Engineer: What is the target?

Analyst: The quinol monooxygenase YgiN from Paraburkholderia. The site spans helices, a loop and an adjoining strand, mostly toward the C-terminus.

Engineer: The target sequence is MKFTVLAAASFAAVALFSNAASAAQSETLAADPVYAVVHVDIEPPKVPDALPALRAFEAQAKQDPAVASIDILQQTGAENHFTLVEVLKSKAAYDAFVSRPYVRTLRETLQPILGGPFDERLHHVMP

The starting nanobody is QVQLVETGGGLVQPGGSLRLSCTASGFTFEDYQMTWYRQAPGKQRELVAVISVGGFFANYTDSVRGRFTISRDNTKNMVYLQMNSLKPEDTAVYYCNVFDGDSWGQGTQVTVSS

Analyst: Numbering runs sequentially along each chain, not by an antibody scheme. All structures and binding outcomes here are computed, not measured.

Engineer: What does the nanobody mutation pair Phe57Trp + Asn59Ser do?

Analyst: In CDR2, Phe57 rests against the target's Val103, Arg104 and Arg107, and Asn59 hydrogen-bonds to its Gln111. The pair is predicted to weaken binding, and the nanobody cannot be placed reliably. The larger ring may fit poorly, or serine may fall short of Gln111.

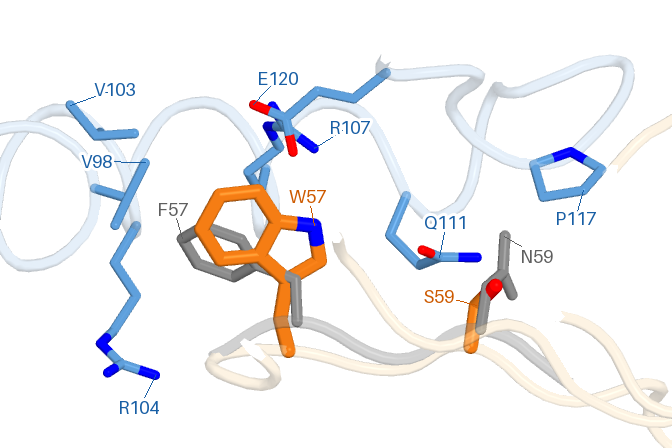
Phe57Trp + Asn59Ser near target Arg104, Arg107 and Gln111, with old side chains gray, new ones orange and target residues blue. Dashes in these pictures mark polar contacts in a single prediction; the text follows the consensus of the predictions, so the two can differ.

Engineer: And Val50Leu + Phe56Met?

Analyst: These CDR2 residues touch target Pro117 and Val98, respectively. The variant scores about level with the start, which stays. Leucine keeps Pro117, while methionine only grazes Val98, Ser99 and Arg104. Nanobody Gln33 gains contact with target Asp119 and Glu120, perhaps offsetting loss of the Gln111 hydrogen bond.

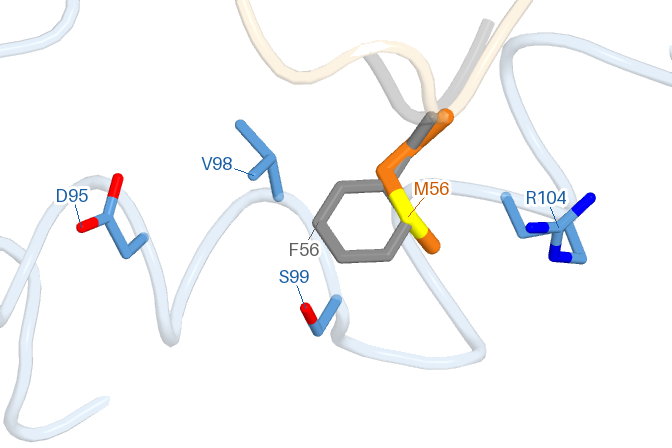
Phe56Met beside target Val98, Ser99 and Arg104.

Engineer: What about Phe56Asn alone?

Analyst: It removes the ring lying against target Val98. Predicted binding is essentially unchanged, so the start remains. Asparagine still reaches Val98, suggesting the ring is dispensable.

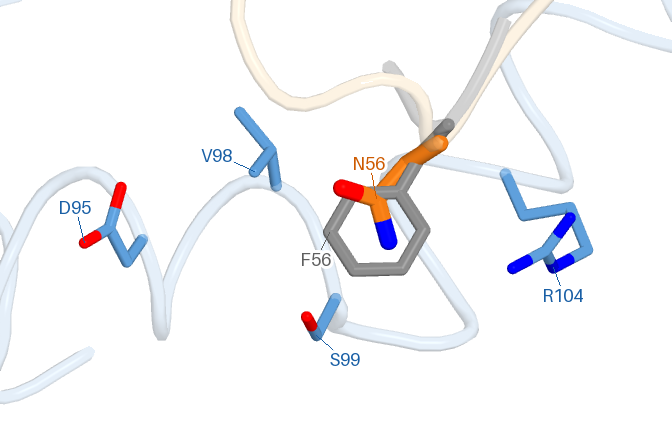
Phe56Asn beside target Val98 and Ser99.

Engineer: Phe56Arg + Phe57Gln?

Analyst: Both rings lie on the target's helical surface, from Val98 to Arg107. The modelled interaction gets much weaker, with no dependable placement. Arginine may be repelled by the target's arginines, and glutamine offers them no flat aromatic face.

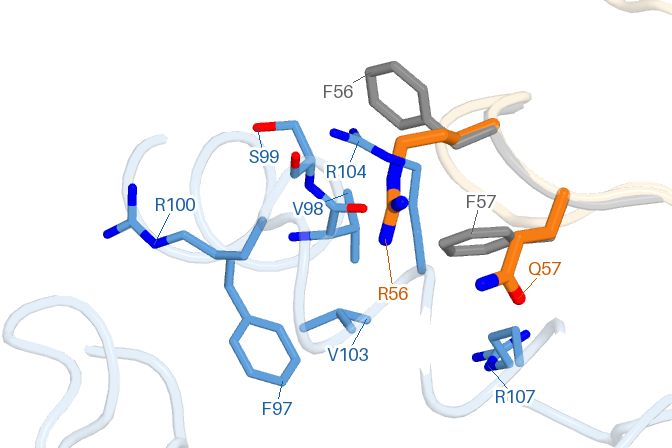
Phe56Arg + Phe57Gln laid onto the earlier pose, near target Val98, Arg104 and Arg107.

Engineer: Val53Leu + Phe57Asp?

Analyst: Val53, in CDR2, touches target Tyr94, Glu120 and Leu122, while Phe57 covers Val103 and the arginines. This scores far below the start, and its position is uncertain. Aspartate's complementary charge may not replace the ring's packing, though leucine could also contribute.

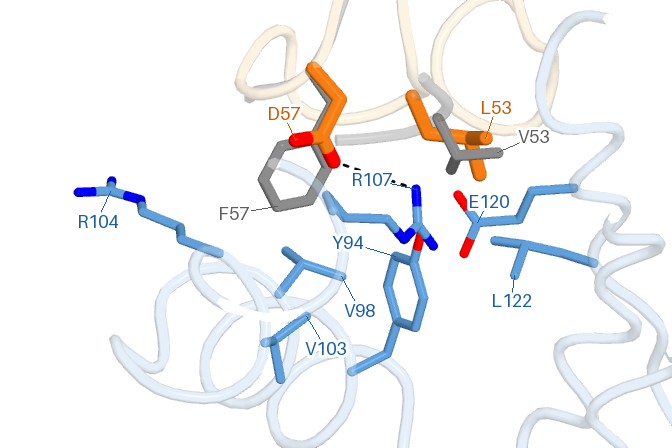
Val53Leu + Phe57Asp near target Tyr94, Leu122, Arg104 and Arg107.

Engineer: What happens with Asp31Gly?

Analyst: Asp31, in CDR1, forms a salt bridge with target Lys91. The variant is inferior by the score and lacks a trustworthy pose. Glycine presumably gives up the bridge and supplies nothing in return.

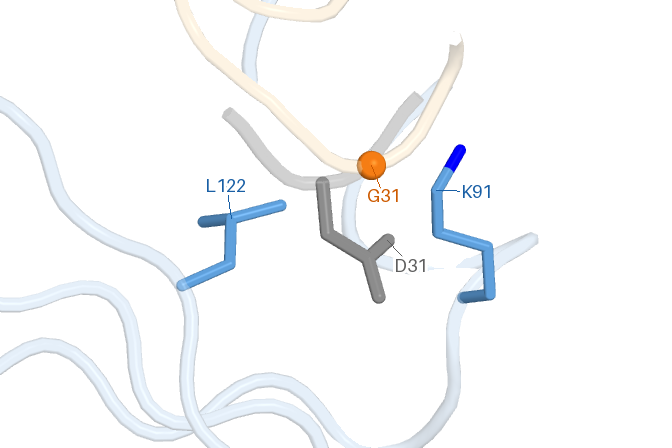
Asp31Gly near target Lys91 and Leu122.

Engineer: Val50Trp?

Analyst: Valine sits against Pro117 in the target's loop. Predicted binding weakens, with no reliable arrangement. Since leucine is tolerated in an earlier pair, tryptophan may simply be too bulky.

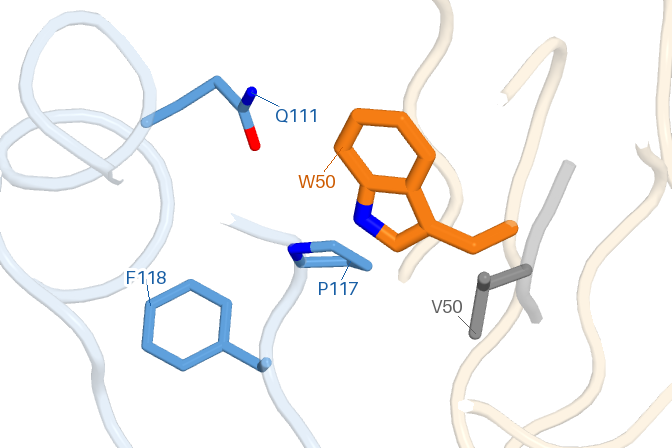
Val50Trp near target Pro117 and Phe118.

Engineer: Asp31Trp?

Analyst: This also removes the salt bridge to target Lys91. It is predicted to strengthen binding and becomes the best design so far. Tryptophan lies against Val34, Lys91 and Leu122, and covering that largely nonpolar patch probably outweighs the charge pair.

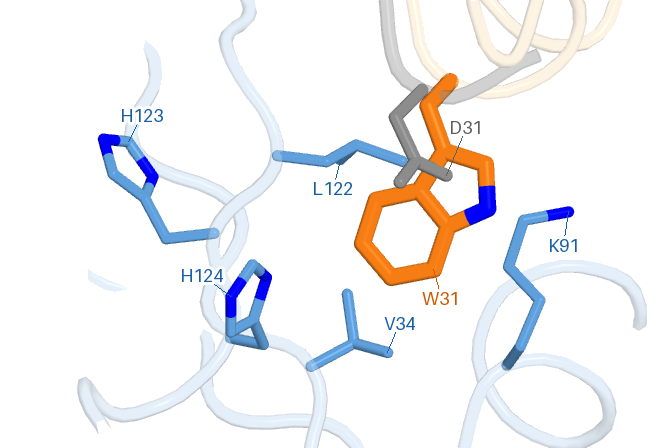
Asp31Trp beside target Val34, Lys91 and Leu122.

Engineer: From there, Trp31Asp + Phe99Gln?

Analyst: Trp31 covers that patch, and Phe99, in CDR3, touches target Pro117 and Asp119. The modelled interaction gets far weaker, and the pose is unresolved. Undoing the tryptophan likely costs something, but glutamine's share is unclear.

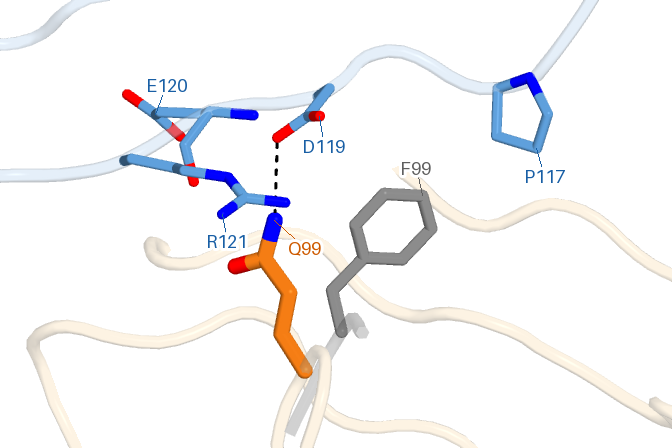
Phe99Gln near target Pro117 and Asp119.

Engineer: Val53Pro + Phe56Asn?

Analyst: Val53 meets target Tyr94, Glu120 and Leu122, and Phe56 now touches Val98 and Ser99. The variant is superior by the score, so both mutations carry forward. Proline keeps Glu120 and Leu122, and asparagine keeps Val98. Nanobody Trp31 gains target His124 and Phe57 gains Val98, although nanobody Asp100 nears the like-charged Asp119. Proline may settle the loop, but Phe56Asn was neutral only in a different background, so the credit stays shared.

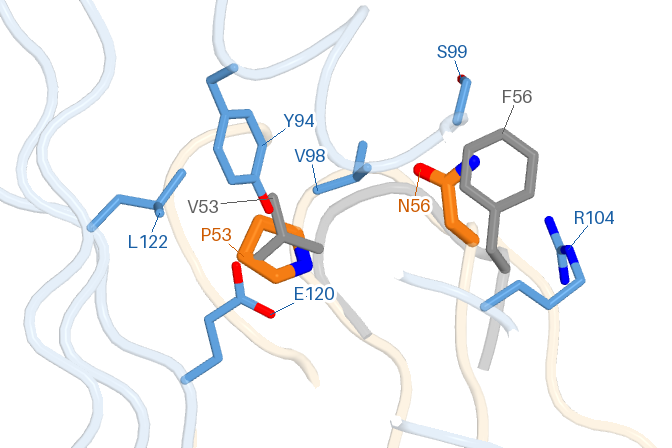
Val53Pro + Phe56Asn near target Val98, Glu120 and Leu122.

Engineer: Pro53Gln + Phe99Gln?

Analyst: Pro53 touches target Glu120 and Leu122, and Phe99 touches Asp119. The modelled interaction gets stronger, making this the best design so far. Gln53 keeps those contacts and hydrogen-bonds to the Glu120 backbone, Gln99 hydrogen-bonds to Asp119, and Asp100 no longer crowds Asp119. Neutral amides seem to suit this acidic strand, though neither mutation is isolated.

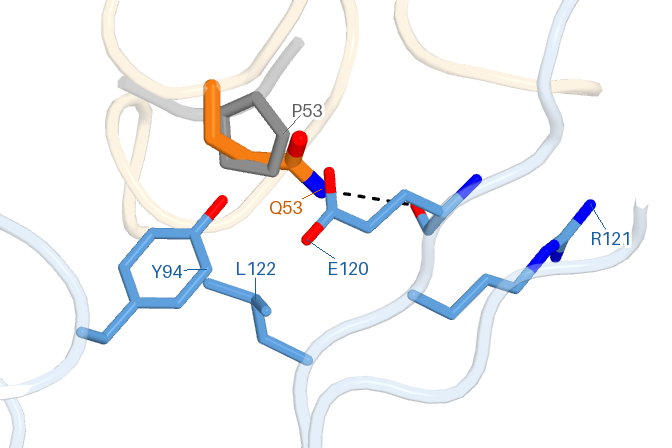
Pro53Gln beside target Glu120 and Leu122.

Engineer: Glu30Ala + Asn56Asp?

Analyst: Glu30, in CDR1, forms a salt bridge with target Lys91. Asn56 touches Val98 and makes a backbone hydrogen bond with Arg104. The pair scores far below the best design so far, without a credible pose. Losing the bridge or placing a charge against Val98 could be responsible.

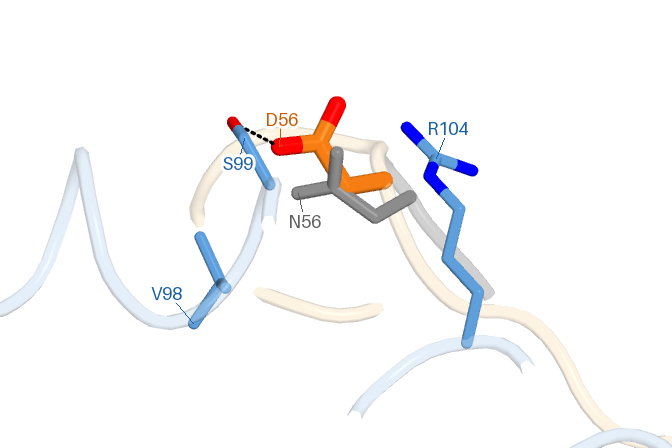
Asn56Asp near target Val98 and Arg104.

Engineer: Trp31Gln?

Analyst: The ring covers target Val34, Lys91 and Leu122. Replacing it is predicted to weaken binding sharply, leaving the placement uncertain. A narrow, polar side chain probably cannot cover the same surface.

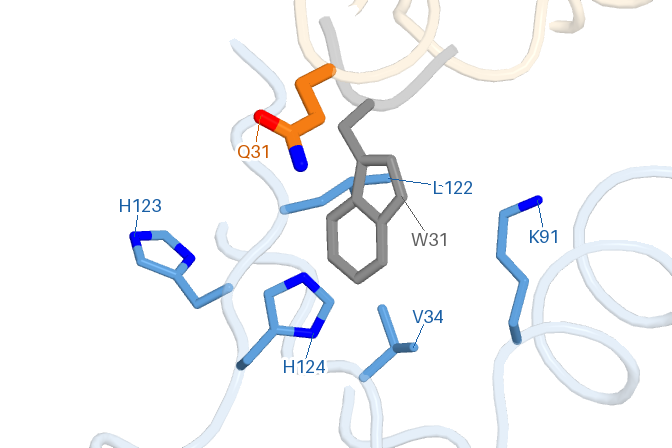
Trp31Gln near target Val34, Lys91 and Leu122.

Engineer: Trp31Asn + Phe57Asp?

Analyst: Trp31 holds the same patch, while Phe57 contacts target Val98, Val103, Arg104 and Arg107. The variant is far inferior by the score, with no dependable pose. Small polar groups likely leave both patches exposed.

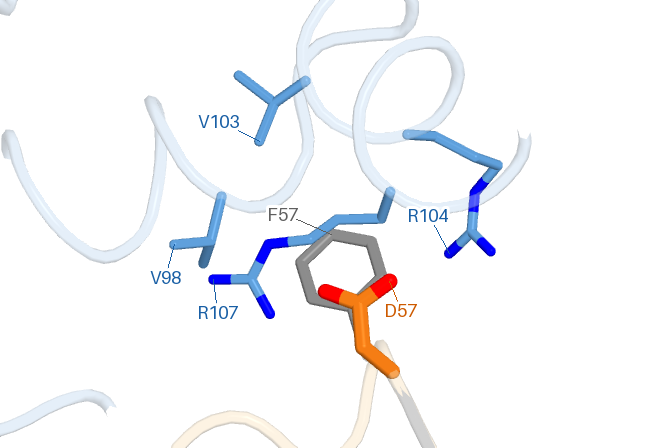
Phe57Asp laid onto the earlier pose, near target Val103, Arg104 and Arg107.

Engineer: Asn56Ser + Phe57Gly?

Analyst: Together the old residues engage target Val98, Val103, Arg104 and Arg107. Predicted binding falls steeply, and the arrangement is unclear. Glycine removes the ring and may loosen the loop, while serine's own effect is unknown.

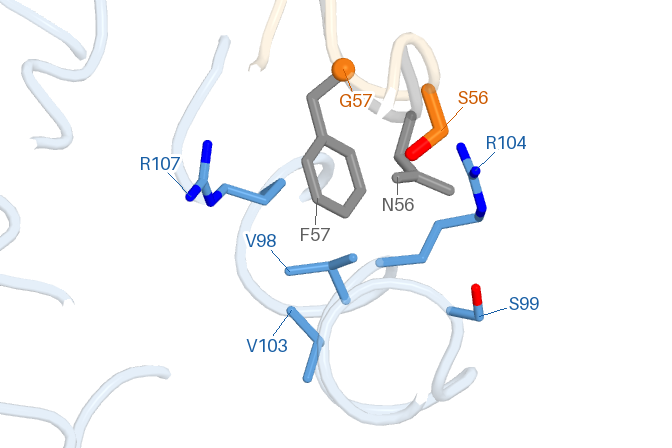
Asn56Ser + Phe57Gly laid onto the earlier pose, near target Val98, Arg104 and Arg107.

Engineer: Gln53Leu + Asn59Asp?

Analyst: Gln53 touches target Glu120 and Leu122 and bonds to the Glu120 backbone, while Asn59 bonds to Gln111. This scores far below the best design so far. Leucine touches Tyr94, Glu120 and Leu122 but cannot make the hydrogen bond. Aspartate keeps Gln111, yet nanobody Asn56 loses Val98 and Arg104. A shift in CDR2 may explain the drop.

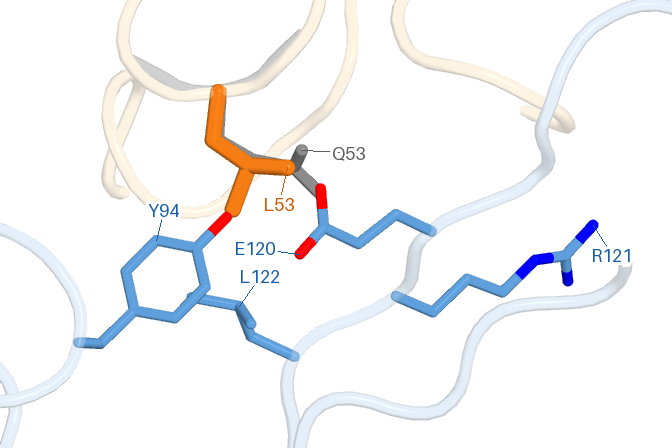
Gln53Leu beside target Tyr94, Glu120 and Leu122.

Engineer: Which design is best overall?

Analyst: The one carrying Asp31Trp + Val53Gln + Phe56Asn + Phe99Gln, which scores far above the start and has a confidently modelled interface.

Its sequence is QVQLVETGGGLVQPGGSLRLSCTASGFTFEWYQMTWYRQAPGKQRELVAVISQGGNFANYTDSVRGRFTISRDNTKNMVYLQMNSLKPEDTAVYYCNVQDGDSWGQGTQVTVSS

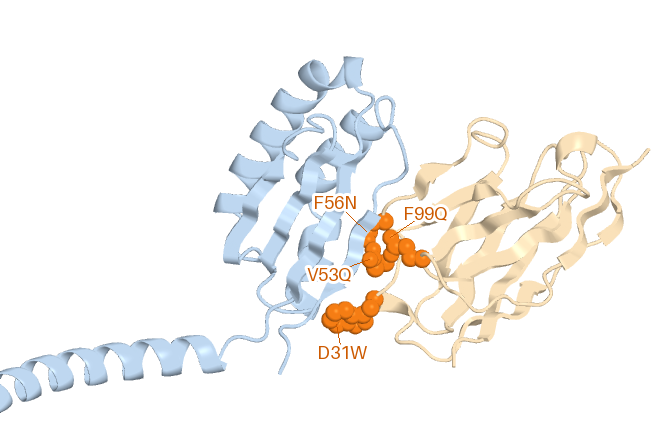
The final complex, with the target pale blue, the nanobody pale orange and side chains that differ from the start as orange spheres.

Engineer: So what does this target want from a binder?

Analyst: The predictions favor aromatic rings at both sides of the site: nanobody Trp31 over target Val34, Lys91 and Leu122, and Phe57 against Val98, Val103 and the arginines. Trp31 has the clearest support, since Phe57 only changes alongside other mutations. Between them, the predictions favor Gln53 and Gln99 hydrogen-bonding to the acidic strand, where Gln33 also bonds to the backbone. Position 50 suits a modest aliphatic residue against Pro117, and position 56 needs no ring. The best design also keeps Asn59 bonded to Gln111, and salt bridges from Glu30 to Lys91 and Asp100 to Arg121.

The predictions argue against glycine or smaller polar residues at 31 and tryptophan at 50. Less certainly, because they come in pairs, they disfavor replacing Phe57, adding charge at 56, changing Asn59 or putting leucine at 53.